The starting design is a 119-residue nanobody that sits against a ParB/Sulfiredoxin domain-containing protein from Rhodospirillales, using its framework face as well as its CDR loops. All structures and changes in binding described here come from computational prediction; none has been measured at the bench.

Target sequence: MGIRLEERDLLDVAVEHGLKDYPFWAGAERRITDADIDRALAEERLIAPDDNRDPNTPMSAEEHAARVAWLVRHGDFRRMNLVFRNGRLCDGNHRFAACLYAGIERIRCVFMETDTVQAAAAA

Starting nanobody: QVQLVESGGGLVQAGGSLRLSCAASGSTFSDSKVGWYRQAPGKQRELVATIRGVPITHYADSVKGRFTISRDNAKNTVYLQMNSLKPEDTAVYYCRHFPEPNPLGPSYWGQGTQVTVSS

The two are predicted to dock like this:
């Protein structure tokens, strides 16, 4: 497995990976918006990242926005990572949303590439 | 054509105050996101504060409690009130406007205004 660590311009890395909006979480009824995050912050509805919920109950869009709001309020953007595996954002979707909302320009990225049969076959 | 003009920078003694202004032409701020950023010599530009909506504000930890961002839509202007200034606040301060709701849409920068805080 190949691993690269880079500090990247947020908009550049988003374009390079086909990220065009806030993430859409499976099981949520809709994509979150800036307004959802605004409401969560204004109402002090903050859900910490380590808040373990019943895994059989998907988070709503508003609950996802509340987790993003927690990161905006309490997160340390200098220590956050986005993790891309084989060209897809696989960890850090709430962190990505928090960076977009806050207007962060640069973020640490971890790029993970697995060895594949296709790559070995092409050799 | 969108233009943002910052003003209000200058030289101030530590513990003093300044108010920066960012006036827009060719677009309106309304409820859209506007941010203040700063860049000290030899450092990367960093977020200072943002304002959006009615209003929802966000501040970098280093300025929280000392700086206040505000907006006057009648004047199409955003302000940064900076109190209890420290030498570490010395930087060029930039205004940035995000006119579109899409968080990955275009943004526009002003030319910057110098703030120098002497000890």
């Amino acid at each position: 497995m190949g691993i690269r660590l880079e500090e990247r311009d947020l908009l550049d890395v988003a374009v390079e990976h086909g990220l065009k909006d806030y993430p859409f979480w499976a099981g949520a009824e809709r994509r979150i918006t800036d307004a959802d995050i605004d409401r969560a912050l204004a109402e002090e509805r903050l859900i910490a990242p380590d808040d373990n919920r019943d895994p059989n109950t998907p988070m709503s869009a508003e609950e996802h926005a509340a987790r993003v709001a927690w990161l905006v309020r309490h997160g340390d953007f200098r220590r956050m990572n986005l993790v891309f595996r084989n060209g897809r954002l696989c960890d850090g979707n709430h962190r990505f949303a928090a960076c977009l909302y806050a207007g962060i320009e640069r973020i640490r990225c971890v790029f993970m590439e697995t060895d594949t049969v296709q790559a070995a076959a092409a050799a | 054509q969108v233009q943002l003009v910052e003003s209000g920078g200058g030289l101030v003694q530590a513990g003093g105050s300044l108010r920066l202004s960012c006036a827009a032409s060719g677009s309106t701020f309304s409820d859209s996101k506007v941010g203040w950023y700063r860049q000290a010599p030899g450092k990367q530009r960093e977020l200072v504060a943002t304002i959006r909506g009615v209003p929802i504000t966000h501040y970098a930890d280093s300025v929280k409690g000392r700086f206040t961002i505000s907006r006057d839509n009648a004047k199409n202007t955003v302000y940064l009130q900076m109190n209890s200034l420290k030498p570490e606040d010395t930087a060029v301060y930039y205004c940035r406007h995000f006119p579109e709701p899409n968080p990955l849409g275009p943004s526009y920068w002003g030319q910057g205004t110098q703030v120098t805080v002497s000890s």

Numbering is sequential along each chain and follows no antibody scheme. In CDR2, R52 forms salt bridges with target D34 and D38, I56 rests against target D38, and H58 meets target V72. In CDR3, P103 lies on target Y22 and L100, and L104 on target A14, K20, D21 and L100. K33 of CDR1 and framework Y37 hydrogen-bond to the target backbone between L100 and G103, while framework L47 touches target A102, and R45 and W109 engage target E105.

Trial 1 is L104→Q in CDR3, and predicted affinity falls sharply. The variant cannot be placed reliably on the target, so there are no new contacts to read. A polar amide is plausibly a poor substitute for leucine against target A14 and L100, at least in this version of the binder.

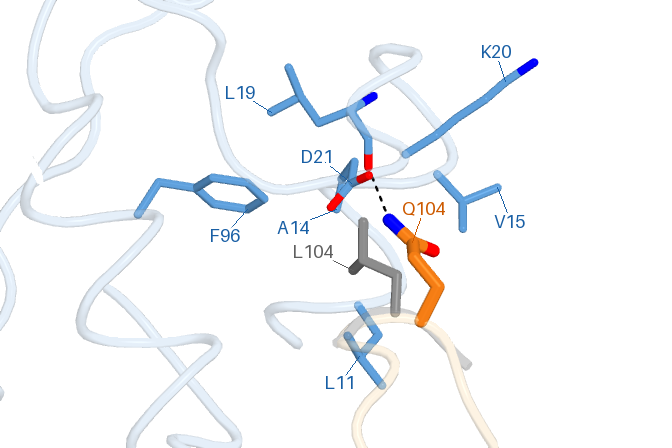
L104→Q near target L11, A14, K20 and D21, with the old side chain gray, the new one orange and the target residues blue. Each close-up shows one of several predicted models, with close polar atoms joined by dashes; the description keeps to bonds found in a majority of the models.

Trial 2, R52→E in CDR2, is predicted to be severely damaging. Again no trustworthy pose emerges. The arginine pairs with target D34 and D38 and leans on target Y101, so the likely problem is that glutamate brings repulsion where there was attraction.

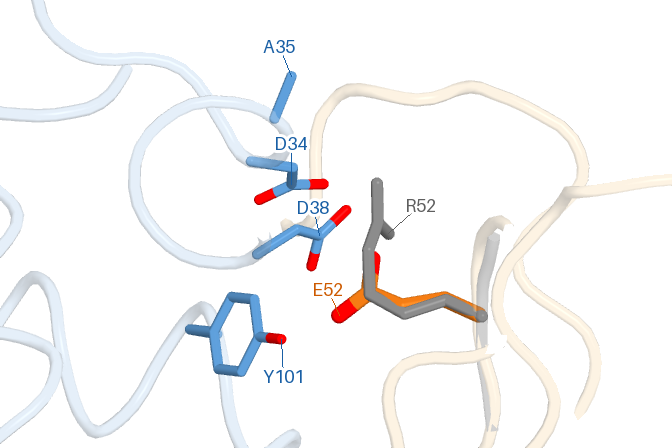
R52→E, with the variant laid onto the earlier design's pose, beside target D34, D38 and Y101.

With L104→F in trial 3, the modelled interaction gets stronger. Phenylalanine keeps the leucine's partners and also reaches target L11, V15 and L19. The larger ring seems to fill this mostly hydrophobic pocket better, although binder K33 loses its hydrogen bond to the backbone of target L100. This design becomes the baseline.

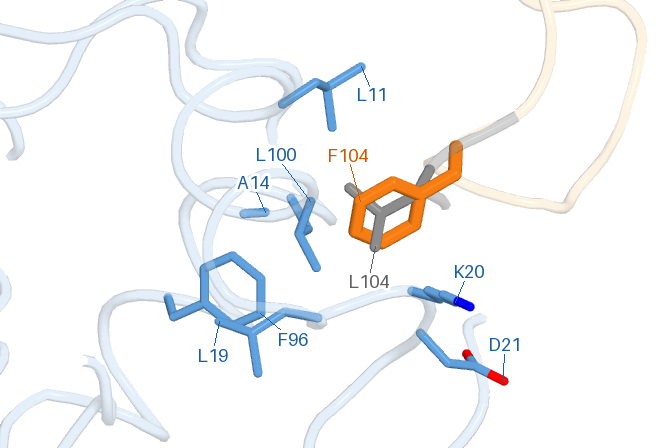
L104→F among target L11, A14, L19, K20, D21, F96 and L100.

Trial 4 changes the neighbouring residue, P103→V, and predicted affinity falls. Valine touches target Y22 and L100 just as proline does, while F104 slips away from target V15. With so little change in contacts, I suspect the proline ring matters for the shape of the loop.

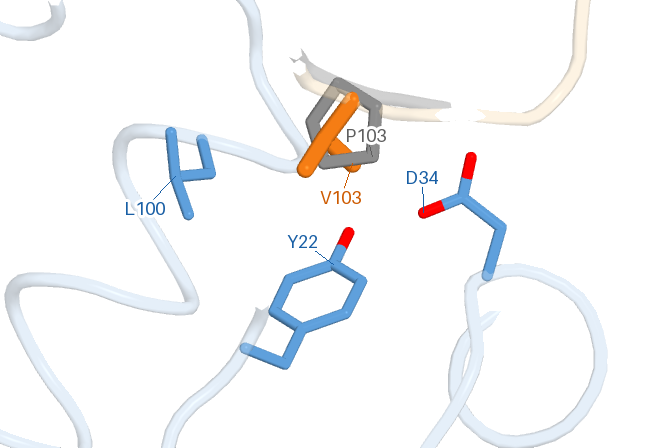
P103→V beside target Y22, D34 and L100.

In trial 5, H58→R in CDR2 makes the modelled interaction much weaker. In the baseline, histidine lies against target V72 and hydrogen-bonds to its backbone. Arginine keeps the bond but shifts its packing to target F77, and framework L47 loses target A102. A long, charged side chain probably fits badly on this nonpolar patch.

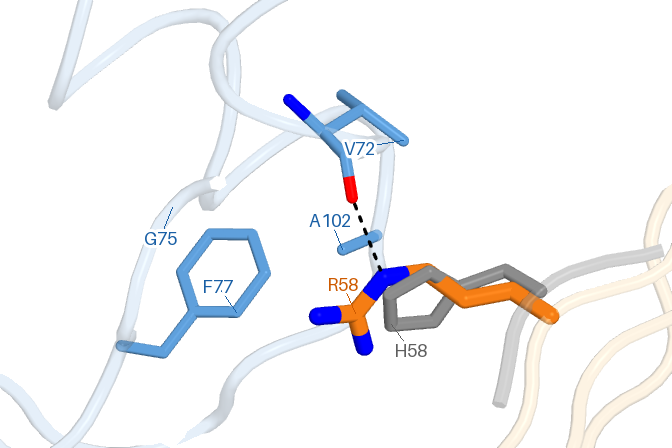
H58→R with target V72, G75, F77 and A102.

The mutation in trial 6, T50→Y in CDR2, is predicted to be damaging. Threonine only grazes target A102, whereas tyrosine packs against target Y101 and A102, and binder R96 gains a hydrogen bond to the backbone of target G103. However, H58 loses its packing against target V72, which suggests that the bulky ring makes room at its neighbour's expense.

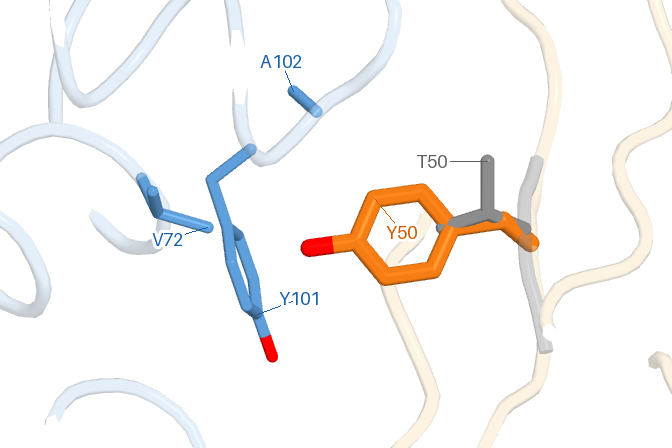
T50→Y next to target V72, Y101 and A102.

Trial 7 is F104→Y, and predicted affinity falls steeply. Tyrosine hydrogen-bonds to the backbone of target L19 but gives up packing against target A14 and L19; farther off, framework Q44 loses its hydrogen bond to target E7. Accommodating the hydroxyl may pull the ring out of its seat.

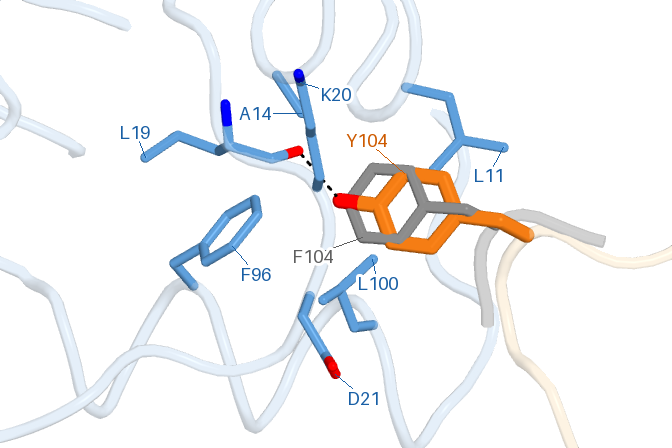
F104→Y surrounded by target L11, A14, L19, K20, D21 and L100.

P103→L, in trial 8, weakens the modelled interaction. Leucine holds target L100 but loses target Y22, and the contacts of Q44 with target E7 and F104 with target V15 also go. As with valine, hydrophobic bulk apparently cannot replace proline's compact, constrained shape.

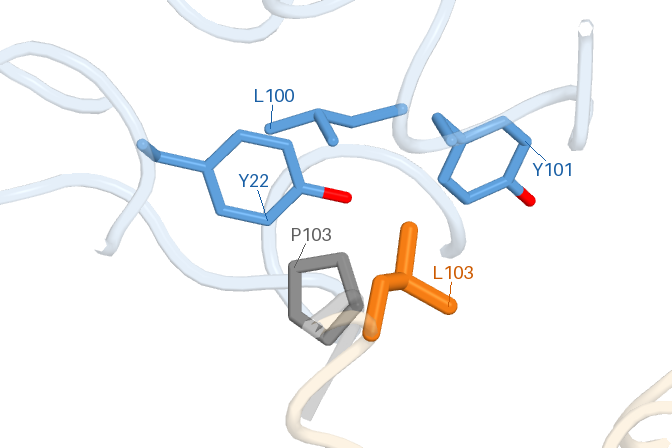
P103→L beside target Y22, L100 and Y101.

Trial 9, P101→A in CDR3, is predicted to be tolerated, with no real change. Either residue merely brushes target D34, so there is little to gain or lose. The baseline keeps its proline.

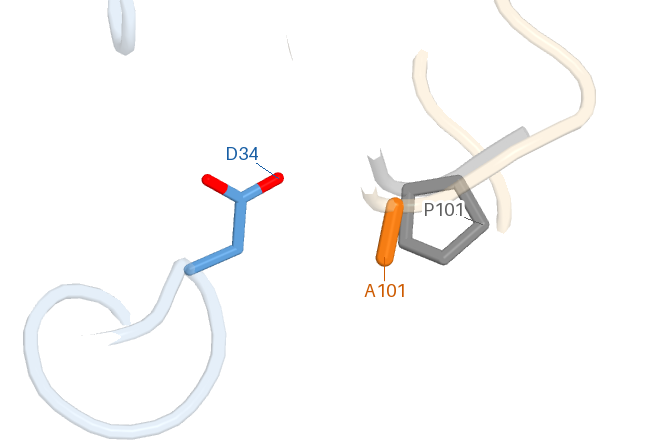
P101→A near target D34.

For R52→P in trial 10, predicted affinity falls. Proline still touches target D38, but the arginine's salt bridges and its contact with target Y101 disappear. Binder K33 now pairs with target D34. That compensation, and the absence of an added negative charge, may explain why the cost looks smaller than with glutamate.

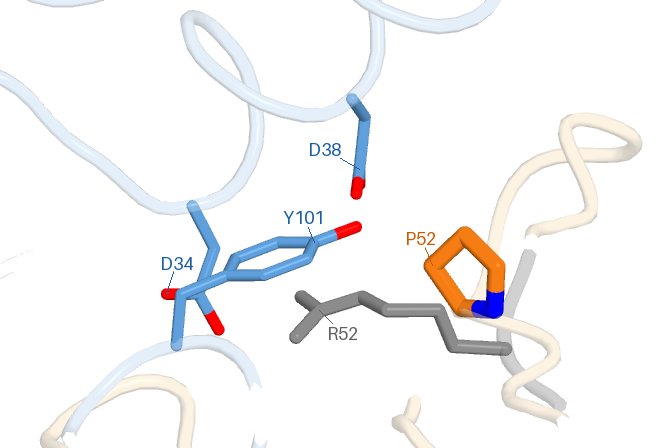
R52→P facing target D34, D38 and Y101.

Trial 11 brings N102→G in CDR3, and predicted affinity rises. Asparagine has no consistent partner on the target, whereas the glycine backbone hydrogen-bonds to target D34, and P103 gains target D21. Glycine's flexibility probably lets the loop settle closer. F104 loses target V15 here too, so that loss alone is unlikely to explain the results at position 103. G102 joins F104 in the baseline.

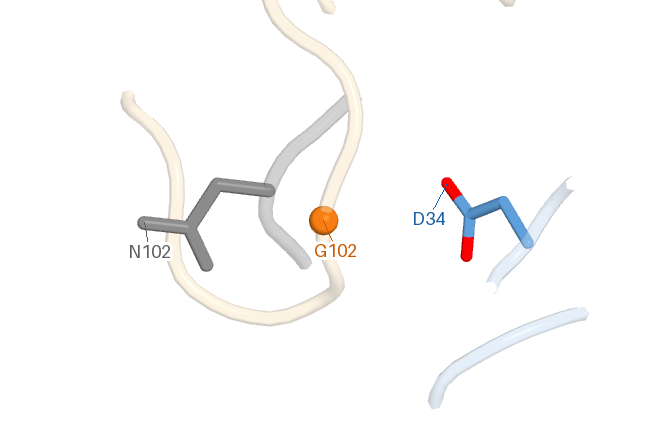
N102→G alongside target D34.

In trial 12, H58→I is predicted to be advantageous. Where histidine packs only against target V72, isoleucine spans target V72, F77, Y101 and A102, and binder T50 picks up a hydrogen bond to the backbone of target A102. A compact, branched hydrocarbon appears to suit the patch where arginine fared badly. The baseline now carries I58, G102 and F104.

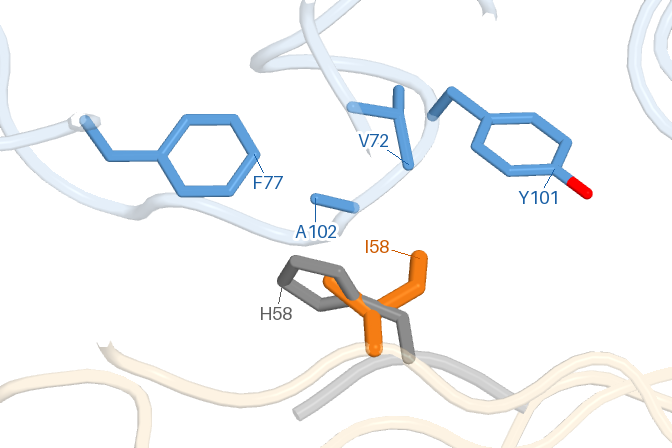
H58→I among target V72, F77, Y101 and A102.

Trial 13, F104→E, leaves the modelled interaction about as strong as before. Glutamate retains only target K20 from the ring's contacts. Elsewhere, Q44 trades packing against target R106 for a hydrogen bond to target E7, T50 packs against target A102, and the T57 backbone bonds to target R73, while Y37 and I58 lose packing against target G103 and F77, respectively. After glutamine and tyrosine this is surprising, and the contacts do not fully explain it. Perhaps I58 and G102 make the binder less reliant on the pocket. The mutation is not kept.

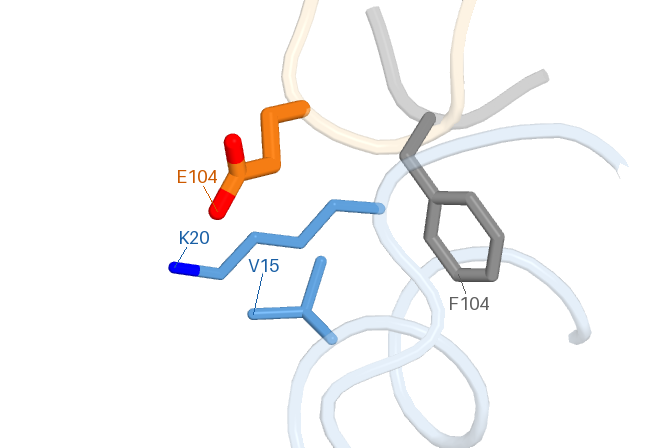
F104→E, with the old binder laid onto the new pose, near target V15 and K20.

With F98→K in trial 14, predicted affinity holds level. This CDR3 phenylalanine only skims target G103, and lysine finds no lasting contact, as one might expect at the rim of an interface. I58 loses target F77 without evident cost, and the baseline stands.

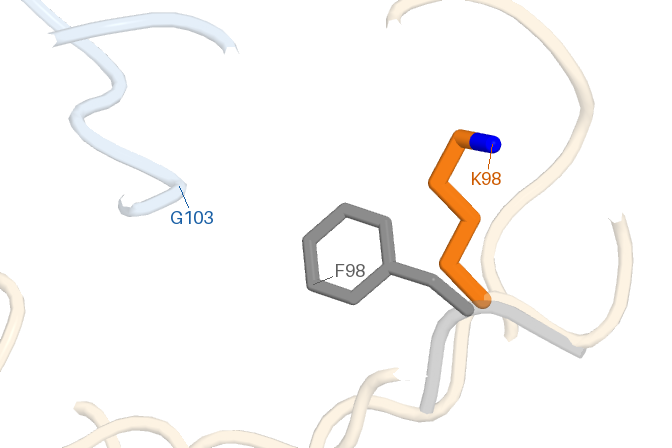
F98→K near target G103.

Trial 15 restores the original residue, F104→L, and is predicted to be tolerated, with neither gain nor loss. Leucine reaches just target K20 and L100, and I58 again lets go of target F77. The ring's earlier advantage is not evident here, consistent with position 104 mattering less once other contacts have improved. F104 stays in the baseline.

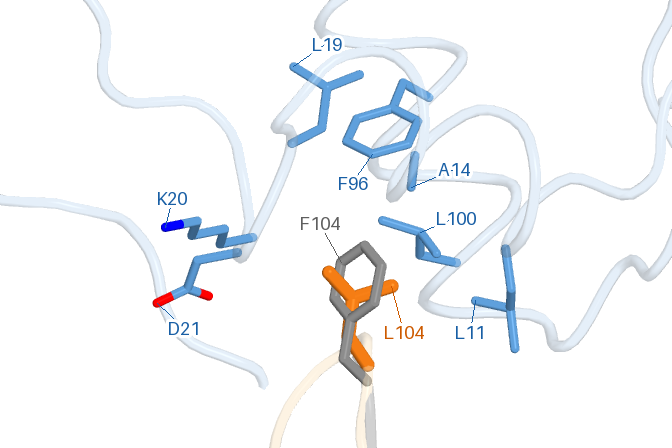
F104→L among target L11, A14, L19, K20, D21 and L100.

Trial 16 is F98→Y, and the modelled interaction is essentially unchanged. Tyrosine is as marginal against target G103 as phenylalanine. Binder R96 gains a salt bridge to target E105, while Y37 and I58 lose packing against target G103 and F77, respectively; these shifts may cancel or simply matter little. The mutation is not carried forward.

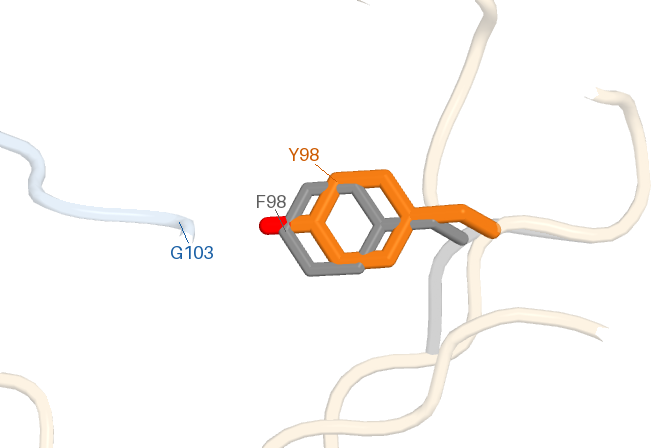
F98→Y beside target G103.

The best design overall is H58→I + N102→G + L104→F, from trial 12. Its interface is predicted with confidence, and its modelled interaction is far stronger than that of the starting design.

Final nanobody: QVQLVESGGGLVQAGGSLRLSCAASGSTFSDSKVGWYRQAPGKQRELVATIRGVPITIYADSVKGRFTISRDNAKNTVYLQMNSLKPEDTAVYYCRHFPEPGPFGPSYWGQGTQVTVSS

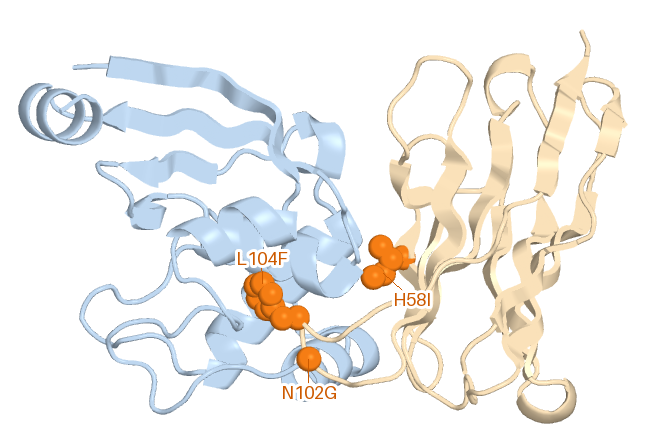
The whole final complex, with the target pale blue, the binder pale orange and the changed residues I58, G102 and F104 as orange spheres.

Against this target, the predictions favor a binder that matches an acidic helix and the hydrophobic patches near it. They favor arginine at binder position 52 to pair with target D34 and D38, and a compact hydrophobe such as isoleucine at 58 to cover target V72, Y101 and A102, with a small residue nearby at 50. In CDR3 they favor glycine at 102, whose backbone reaches target D34, proline at 103 against target Y22 and L100, and phenylalanine at 104 in the pocket by target L11, A14 and L19. That last preference relaxes once I58 and G102 are present, when leucine and glutamate do about as well.

Binder K33, Y37, R45, L47 and W109 hold the target stretch from L100 to E105 in the final model, though no trial tests them, and positions 98 and 101 accept the substitutions tried. The predictions argue against removing or reversing the charge at 52, arginine at 58, tyrosine at 50, replacing P103 and, in the backgrounds tested, glutamine or tyrosine at 104.